Replacements in a minibinder against an AlpA family regulator

The target was an AlpA family transcriptional regulator from Pseudomonadota, possibly a single domain of it.

Target sequence: MPNIPKTGFLRVRHIIGDEKADPPIPPIIPVSRSTWYAGVKSGRYPRPVKHAGMTLWRAEDIRALIEEINRSEAA

Starting minibinder: GRLSPEQRADAEELFDDLYMSGLMKGMSPDEMERDAEANFDALFELYRPNYPEISDPETFARYLRAFGRVVGSIDPDPFIDALEAQ

In silico complex, binder last:
């Protein structure tokens, strides 16, 4: 399973992955960057927090999103 | 010239930060471009500690100009392409 820290913060490249990174970063939520940002704007995906200009997502918010997706697919 | 992997990572994160900041404020792409131009000094001081690979003033100015030119795309790839063409 992907390593999502229990606490702390994630950046978008760690959430959606970055195949161009060295080494490549596997996705947690395998969507395009445009899909991710559209979902953040609409409320489908968690809102970020800002810290010193940086855009970050709380690890627990990403875990909650995964749980929601899993419940939806099980239905 | 081509960006190093570290420069590319910093550039993509800067793009994400600038774009998301404007998006959450409801700015159009044109507003984001003008905001970046109007606030260069504040943006430089805010971001330089977090992005060491692009933290000199000349490099940061090139990056903000490139951002303004391509912010209408949601993807950092056009931003990276613009930087590498310089």
């Amino acid at each position: 399973m992907p390593n999502i820290p229990k606490t702390g913060f994630l950046r978008v490249r760690h959430i959606i992955g970055d195949e161009k990174a060295d080494p490549p970063i596997p996705p947690i939520i395998p969507v395009s960057r445009s899909t991710w940002y559209a979902g953040v704007k609409s409320g489908r995906y968690p809102r970020p927090v800002k810290h010193a200009g940086m855009t970050l997502w709380r690890a627990e918010d990403i875990r909650a999103l995964i749980e929601e997706i899993n419940r939806s697919e099980a239905a | 010239g081509r960006l190093s992997p570290e420069q590319r990572a910093d550039a993509e994160e800067l793009f994400d930060d600038l774009y998301m900041s404007g998006l959450m404020k409801g700015m159009s792409p044109d507003e984001m471009e003008r905001d970046a131009e109007a606030n260069f000094d504040a943006l430089f001081e805010l971001y330089r500690p977090n992005y060491p690979e692009i933290s000199d003033p000349e490099t940061f100015a090139r990056y903000l100009r490139a951002f303004g030119r391509v912010v209408g795309s949601i993807d950092p790839d056009p931003f990276i392409d613009a930087l590498e063409a310089q």

Every structure and outcome here was predicted by computer, and none was measured at the bench.

The starting design served as the reference until a mutant outranked it. The first replacement, p.Asp16Gln in binder helix 1, changed a residue that touched target Val12, formed a salt bridge with Arg33 and hydrogen-bonded to Tyr37. The mutant ranked lower. It could not be placed reliably on the target, suggesting that the aspartate's charge or short reach mattered.

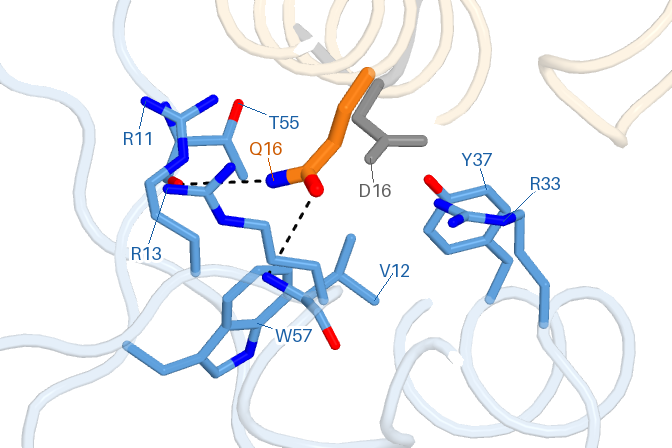
Binder p.Asp16Gln near target Val12, Arg33 and Tyr37, with the old side chain gray, the new one orange and target residues blue. Here and below, any dashes link polar atoms that lie close in one sampled model; the discussion ignores those that don't recur across predictions.

Glu13, also in helix 1, formed salt bridges with target Arg11 and Arg13. With p.Glu13Gln, the ranking hardly moved. Glutamine still lay against Arg11, but the bridges vanished, as did one between binder Asp17 and Arg11. The glutamate's charge apparently contributed little.

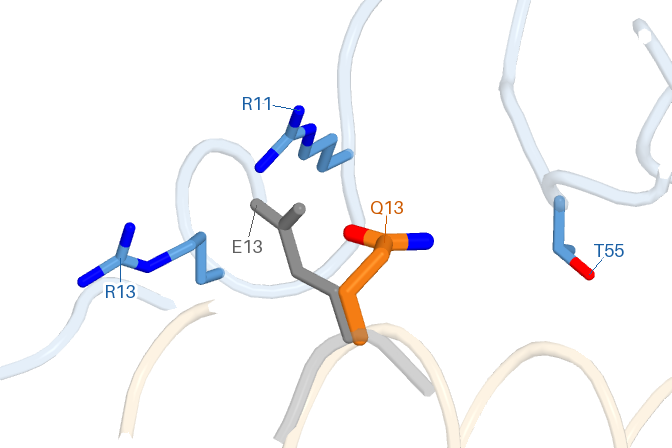
Binder p.Glu13Gln with target Arg11 and Arg13.

The replacement p.Asp17His altered a helix 1 residue that paired with target Arg11, touched Gly53 and Met54, and hydrogen-bonded to the backbone and side chain of Thr55. This was a poorer predicted binder. Its position on the target was uncertain; a bulkier, largely neutral ring probably could not reproduce that polar network.

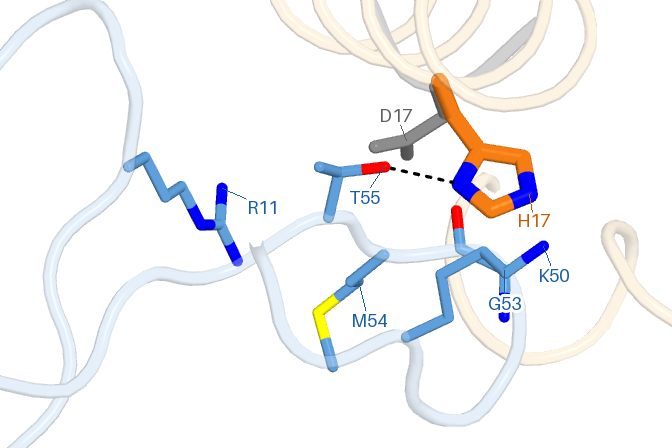
Binder p.Asp17His with target Arg11, Gly53, Met54 and Thr55.

Next, p.Glu13Gly removed the side chain bridging target Arg11 and Arg13. The mutant ranked level with the reference. Glycine only grazed Arg11, again implying that the glutamate was dispensable.

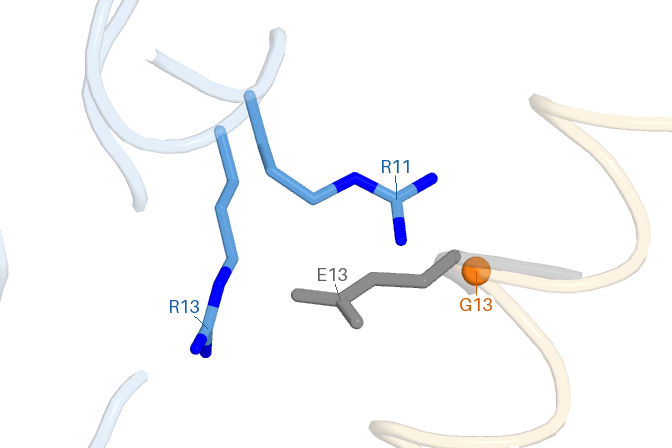
Binder p.Glu13Gly with target Arg11 and Arg13.

In helix 1, p.Met20Phe was combined with p.Leu23Ile. Met20 nestled among target Tyr37, Val40, Pro48 and Thr55, while Leu23 met Lys41. The pair ranked lower. Phenylalanine kept methionine's partners and added Trp57, whereas isoleucine scarcely reached Lys41. Either the rigid ring or the branched isoleucine may have fitted badly.

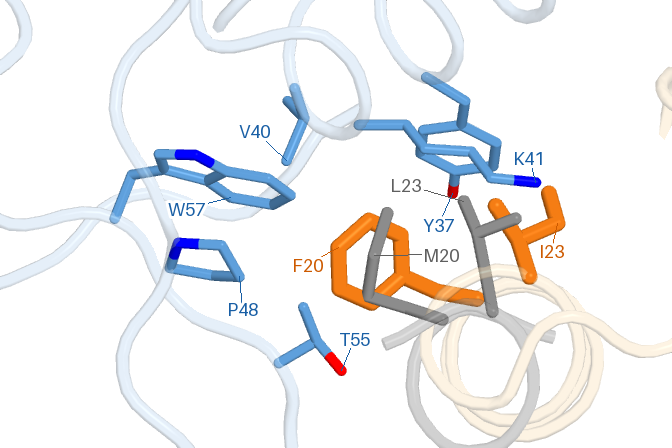
Binder p.Met20Phe and p.Leu23Ile with target Tyr37, Val40, Lys41 and Trp57.

With p.Glu13Asp, the acid facing target Arg11 and Arg13 was shortened by one carbon. The mutant was a better predicted binder and became the reference. Aspartate kept both salt bridges and lay against both arginines. Elsewhere, binder Pro5 reached target Asp22, and binder Tyr47 lost a hydrogen bond to target Gly53. A shorter, less flexible acid may have made these bridges worth more than glutamate's.

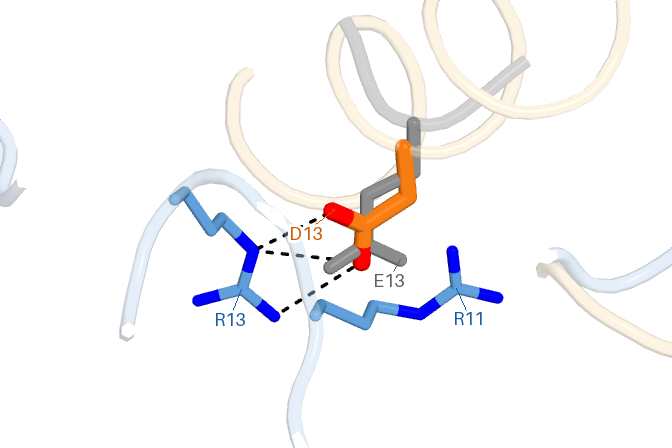
Binder p.Glu13Asp with target Arg11 and Arg13.

Binder Glu12, in helix 1, sat near the like charge of target Asp18. The p.Glu12Gln mutant ranked higher and was carried forward. Glutamine hydrogen-bonded to Asp18, and binder Arg8 gained a salt bridge to Asp18 and contact with Lys20. Relief of repulsion plausibly outweighed binder Leu46 losing touch with target Ala52 and Gly53.

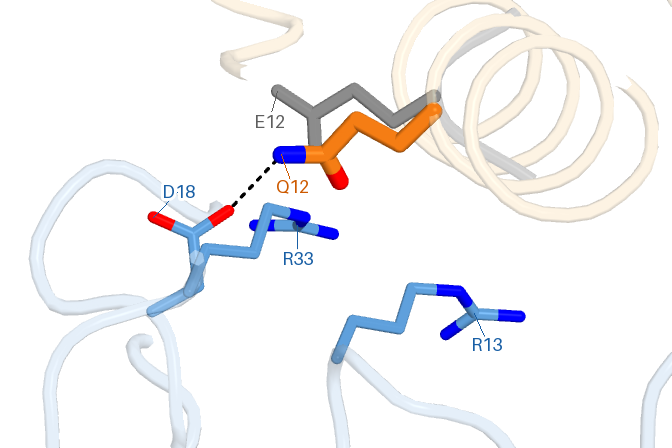
Binder p.Glu12Gln with target Arg13, Asp18 and Arg33.

Then p.Gln12Lys put a positive charge in place of that hydrogen-bonding partner of target Asp18. A poorer predicted binder resulted. Lysine formed a salt bridge with Asp18, but binder Arg8 lost its hold on Asp18 and Lys20. The two basic side chains may have competed for the same acid.

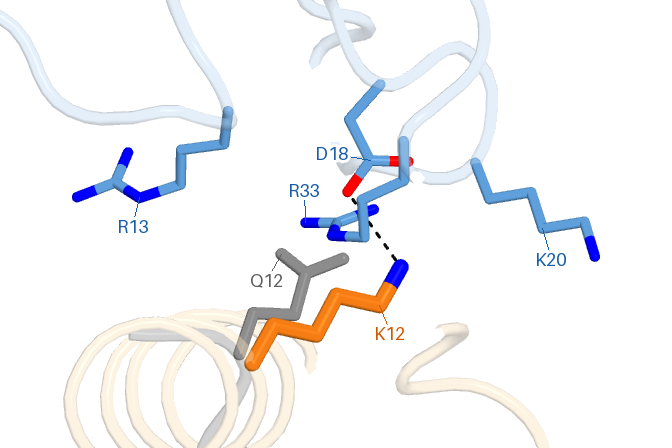
Binder p.Gln12Lys with target Asp18 and Lys20.

The replacement p.Asp13Glu restored the original length of the acid that paired with target Arg11 and Arg13. It ranked below the reference. Glutamate made the same kinds of contact, so the difference presumably lay in geometry or flexibility.

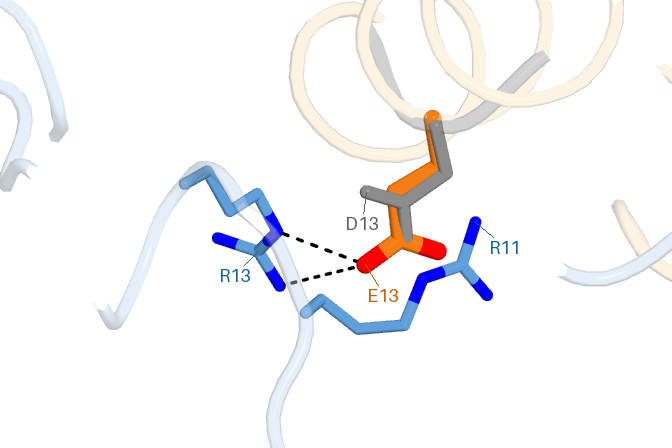
Binder p.Asp13Glu with target Arg11 and Arg13.

Ala9, in helix 1, rested against target Arg13. Enlarging it through p.Ala9Tyr gave a poorer predicted binder. Tyrosine kept Arg13 and reached Ala21, but binder Pro5 parted from target Asp22. Although other contacts formed, the ring may have crowded this target loop.

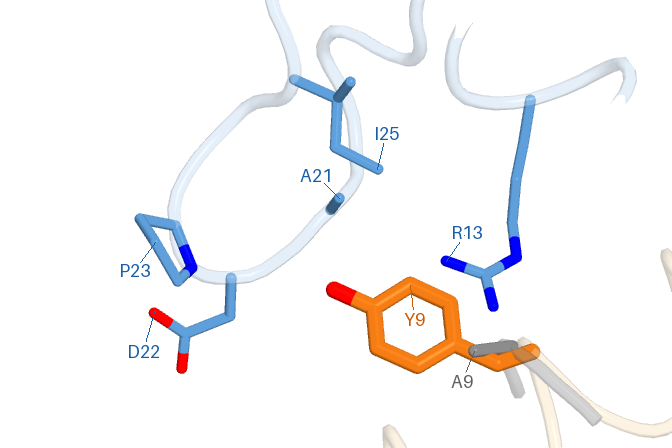
Binder p.Ala9Tyr with target Arg13, Ala21 and Asp22.

In binder helix 2, p.Tyr47Asn replaced a ring that leaned on target Gly53. The ranking was essentially unchanged. Asparagine only brushed Gly53, while binder Leu46 regained contact with it, perhaps compensating.

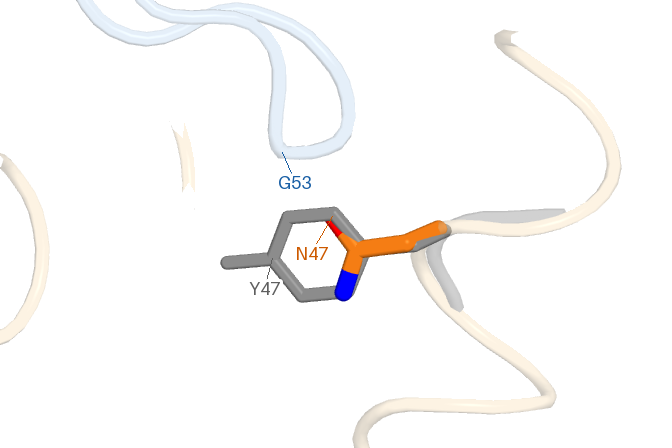
Binder p.Tyr47Asn with target Gly53.

The replacement p.Asp17Tyr changed the acid that bound target Arg11, touched Met54 and hydrogen-bonded to the Thr55 backbone. This mutant ranked far lower. Tyrosine lay against Lys50, Gly53 and Met54 without either polar link, and binder Asp13 and Met20 also lost contacts. As with histidine, a ring seemed ill suited to this site.

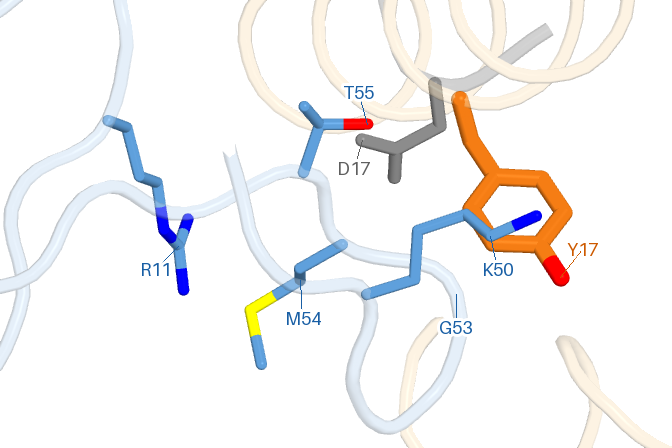
Binder p.Asp17Tyr with target Arg11, Lys50, Gly53, Met54 and Thr55.

Another mutant joined p.Pro5Val to p.Asp17Asn. Pro5, early in helix 1, touched target Asp22, and Asp17 engaged Arg11, Met54 and Thr55. It was a poorer predicted binder. Valine still met Asp22, and asparagine kept Met54 and hydrogen-bonded to Thr55, but the Arg11 salt bridge disappeared. The lost charge was a likely cause, though the valine could not be excluded.

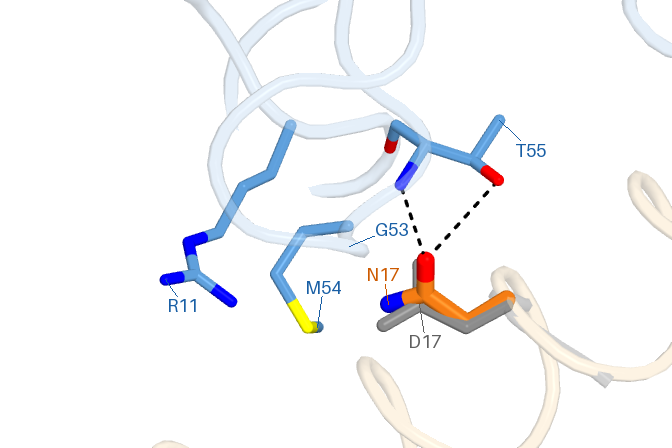
Binder p.Asp17Asn with target Arg11, Met54 and Thr55.

The replacements p.Lys25Arg and p.Ile74Glu came together. Lys25, in helix 1, had no lasting target contact, and Ile74, in a binder loop, only skimmed target Tyr37. The mutant ranked far higher and became the reference. Arg25 likewise stayed clear of the target, and Glu74 still skimmed Tyr37. In helix 2, Leu46 regained target Ala52 and Gly53, and Tyr47 its hydrogen bond to the Gly53 backbone, while Met20 in helix 1 lost target Trp57. The new residues' own contacts did not explain the gain, and neither could be credited alone.

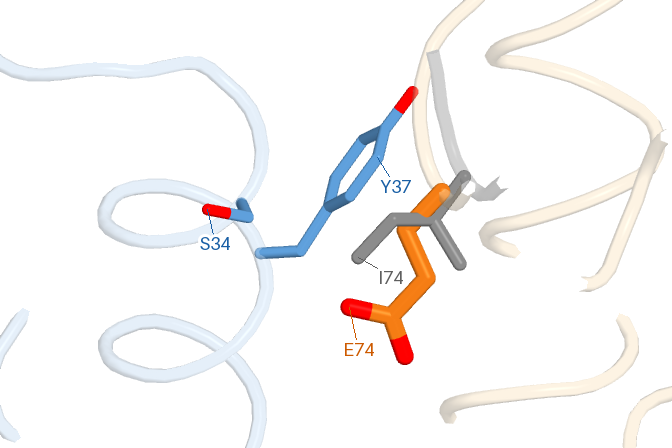
Binder p.Ile74Glu with target Ser34 and Tyr37.

Binder Arg8, in helix 1, paired with target Asp18 and touched Lys20. After p.Arg8Lys, the mutant ranked about the same. Lysine made no persistent contact, and binder Asp77 lost its salt bridge to target Lys20, so these links appeared expendable.

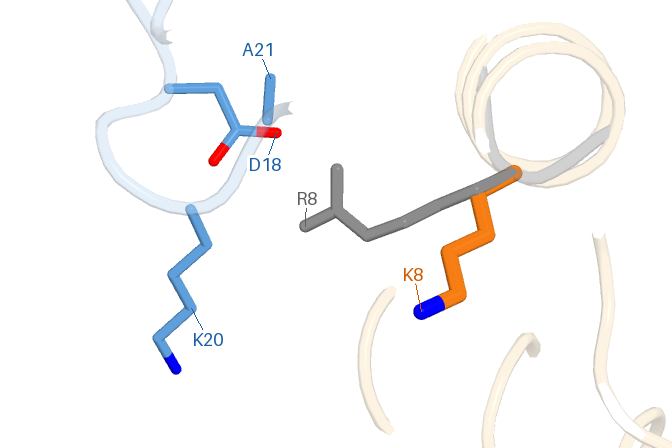
Binder p.Arg8Lys with target Asp18 and Lys20.

On this reference, p.Asp13Glu again lengthened the acid paired with target Arg11 and Arg13. It ranked lower. Glutamate kept both bridges and even added a backbone hydrogen bond to Arg11, which suggested that fit mattered more than extra contacts.

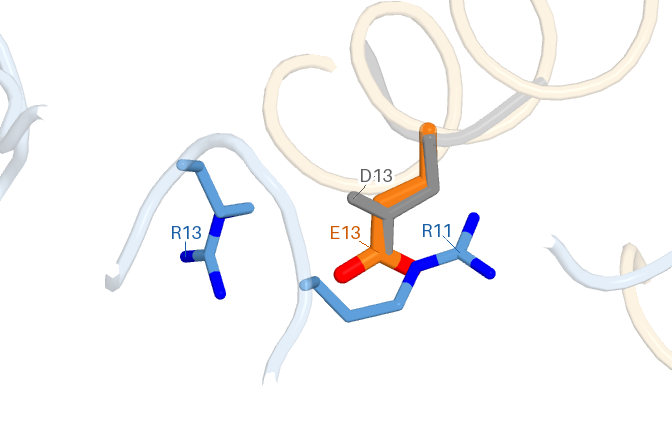
Binder p.Asp13Glu with target Arg11 and Arg13.

Next, p.Tyr19Arg accompanied p.Pro76Asp. Tyr19, in helix 1, lay against target Tyr37, and Pro76, in helix 4, against Arg33. The result was a poorer predicted binder. Arginine still met Tyr37, but aspartate only grazed Ser32 and Arg33, forming no salt bridge, and binder Ala9 lost target Arg13. Giving up either ring could have been costly.

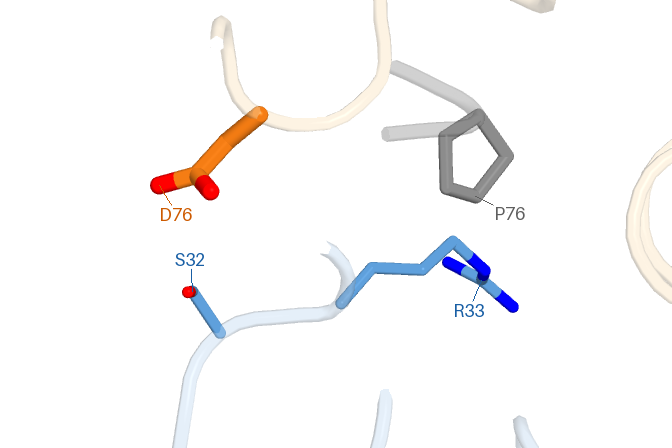
Binder p.Pro76Asp with target Ser32 and Arg33, the old binder overlaid on the new pose.

Within helix 1, p.Arg8Tyr was paired with p.Leu23Val. Arg8 engaged target Asp18 and Lys20, while Leu23 touched Tyr37 and Lys41. The mutant fell in the ranking. Tyrosine hydrogen-bonded to Asp18 and touched Ala21; valine kept Lys41 but lost Tyr37. Since Arg8's contacts had seemed expendable, the shorter valine or the tyrosine's bulk was a plausible cause.

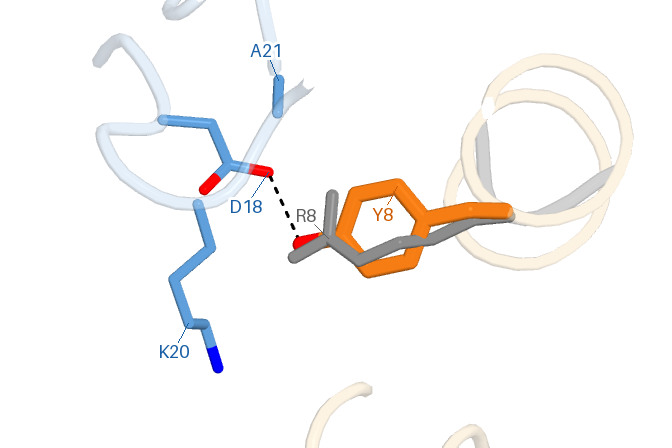
Binder p.Arg8Tyr with target Asp18, Lys20 and Ala21.

Asn50, in helix 2, touched target Met54. The p.Asn50Phe mutant was a poorer predicted binder. Phenylalanine contacted both Ala52 and Met54, but binder Leu46 lost Ala52, and binder Tyr47 and Tyr51 lost hydrogen bonds to target Gly53 and Arg11, respectively. The ring probably displaced its neighbors.

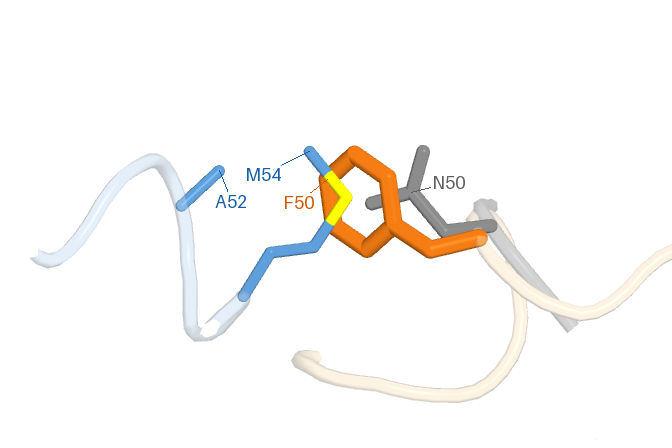
Binder p.Asn50Phe with target Ala52 and Met54.

The best design carried p.Glu12Gln, p.Glu13Asp, p.Lys25Arg and p.Ile74Glu. It ranked far higher than the starting design, and its interface was predicted with confidence.

Final sequence: GRLSPEQRADAQDLFDDLYMSGLMRGMSPDEMERDAEANFDALFELYRPNYPEISDPETFARYLRAFGRVVGSEDPDPFIDALEAQ

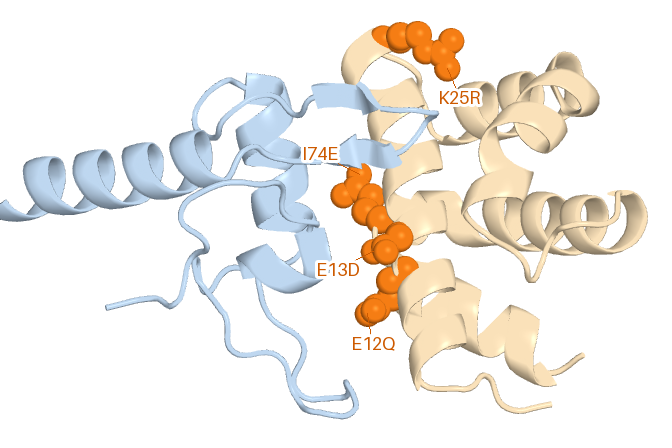
The final complex, with the target pale blue, the binder pale orange and side chains that differ from the start as orange spheres.

Against this target, the predictions favored short acids along binder helix 1: Asp16 for target Arg33 and Tyr37, Asp17 for Arg11 and Thr55, and Asp13, rather than glutamate, for Arg11 and Arg13. Opposite target Asp18, they preferred neutral Gln12 to either charge. Binder Tyr19, Met20 and Leu23 covered the largely nonpolar patch around target Tyr37 and Val40, and Pro76 met Arg33; these seemed worth keeping, although they were changed only in pairs. Arg25 and Glu74 were favored together for unclear reasons, while lysine at binder position 8 and asparagine at 47 were tolerated. The predictions argued against removing the charge at binder positions 16 or 17, and against aromatic rings at 9, 17 or 50, even when a ring reached more of the target.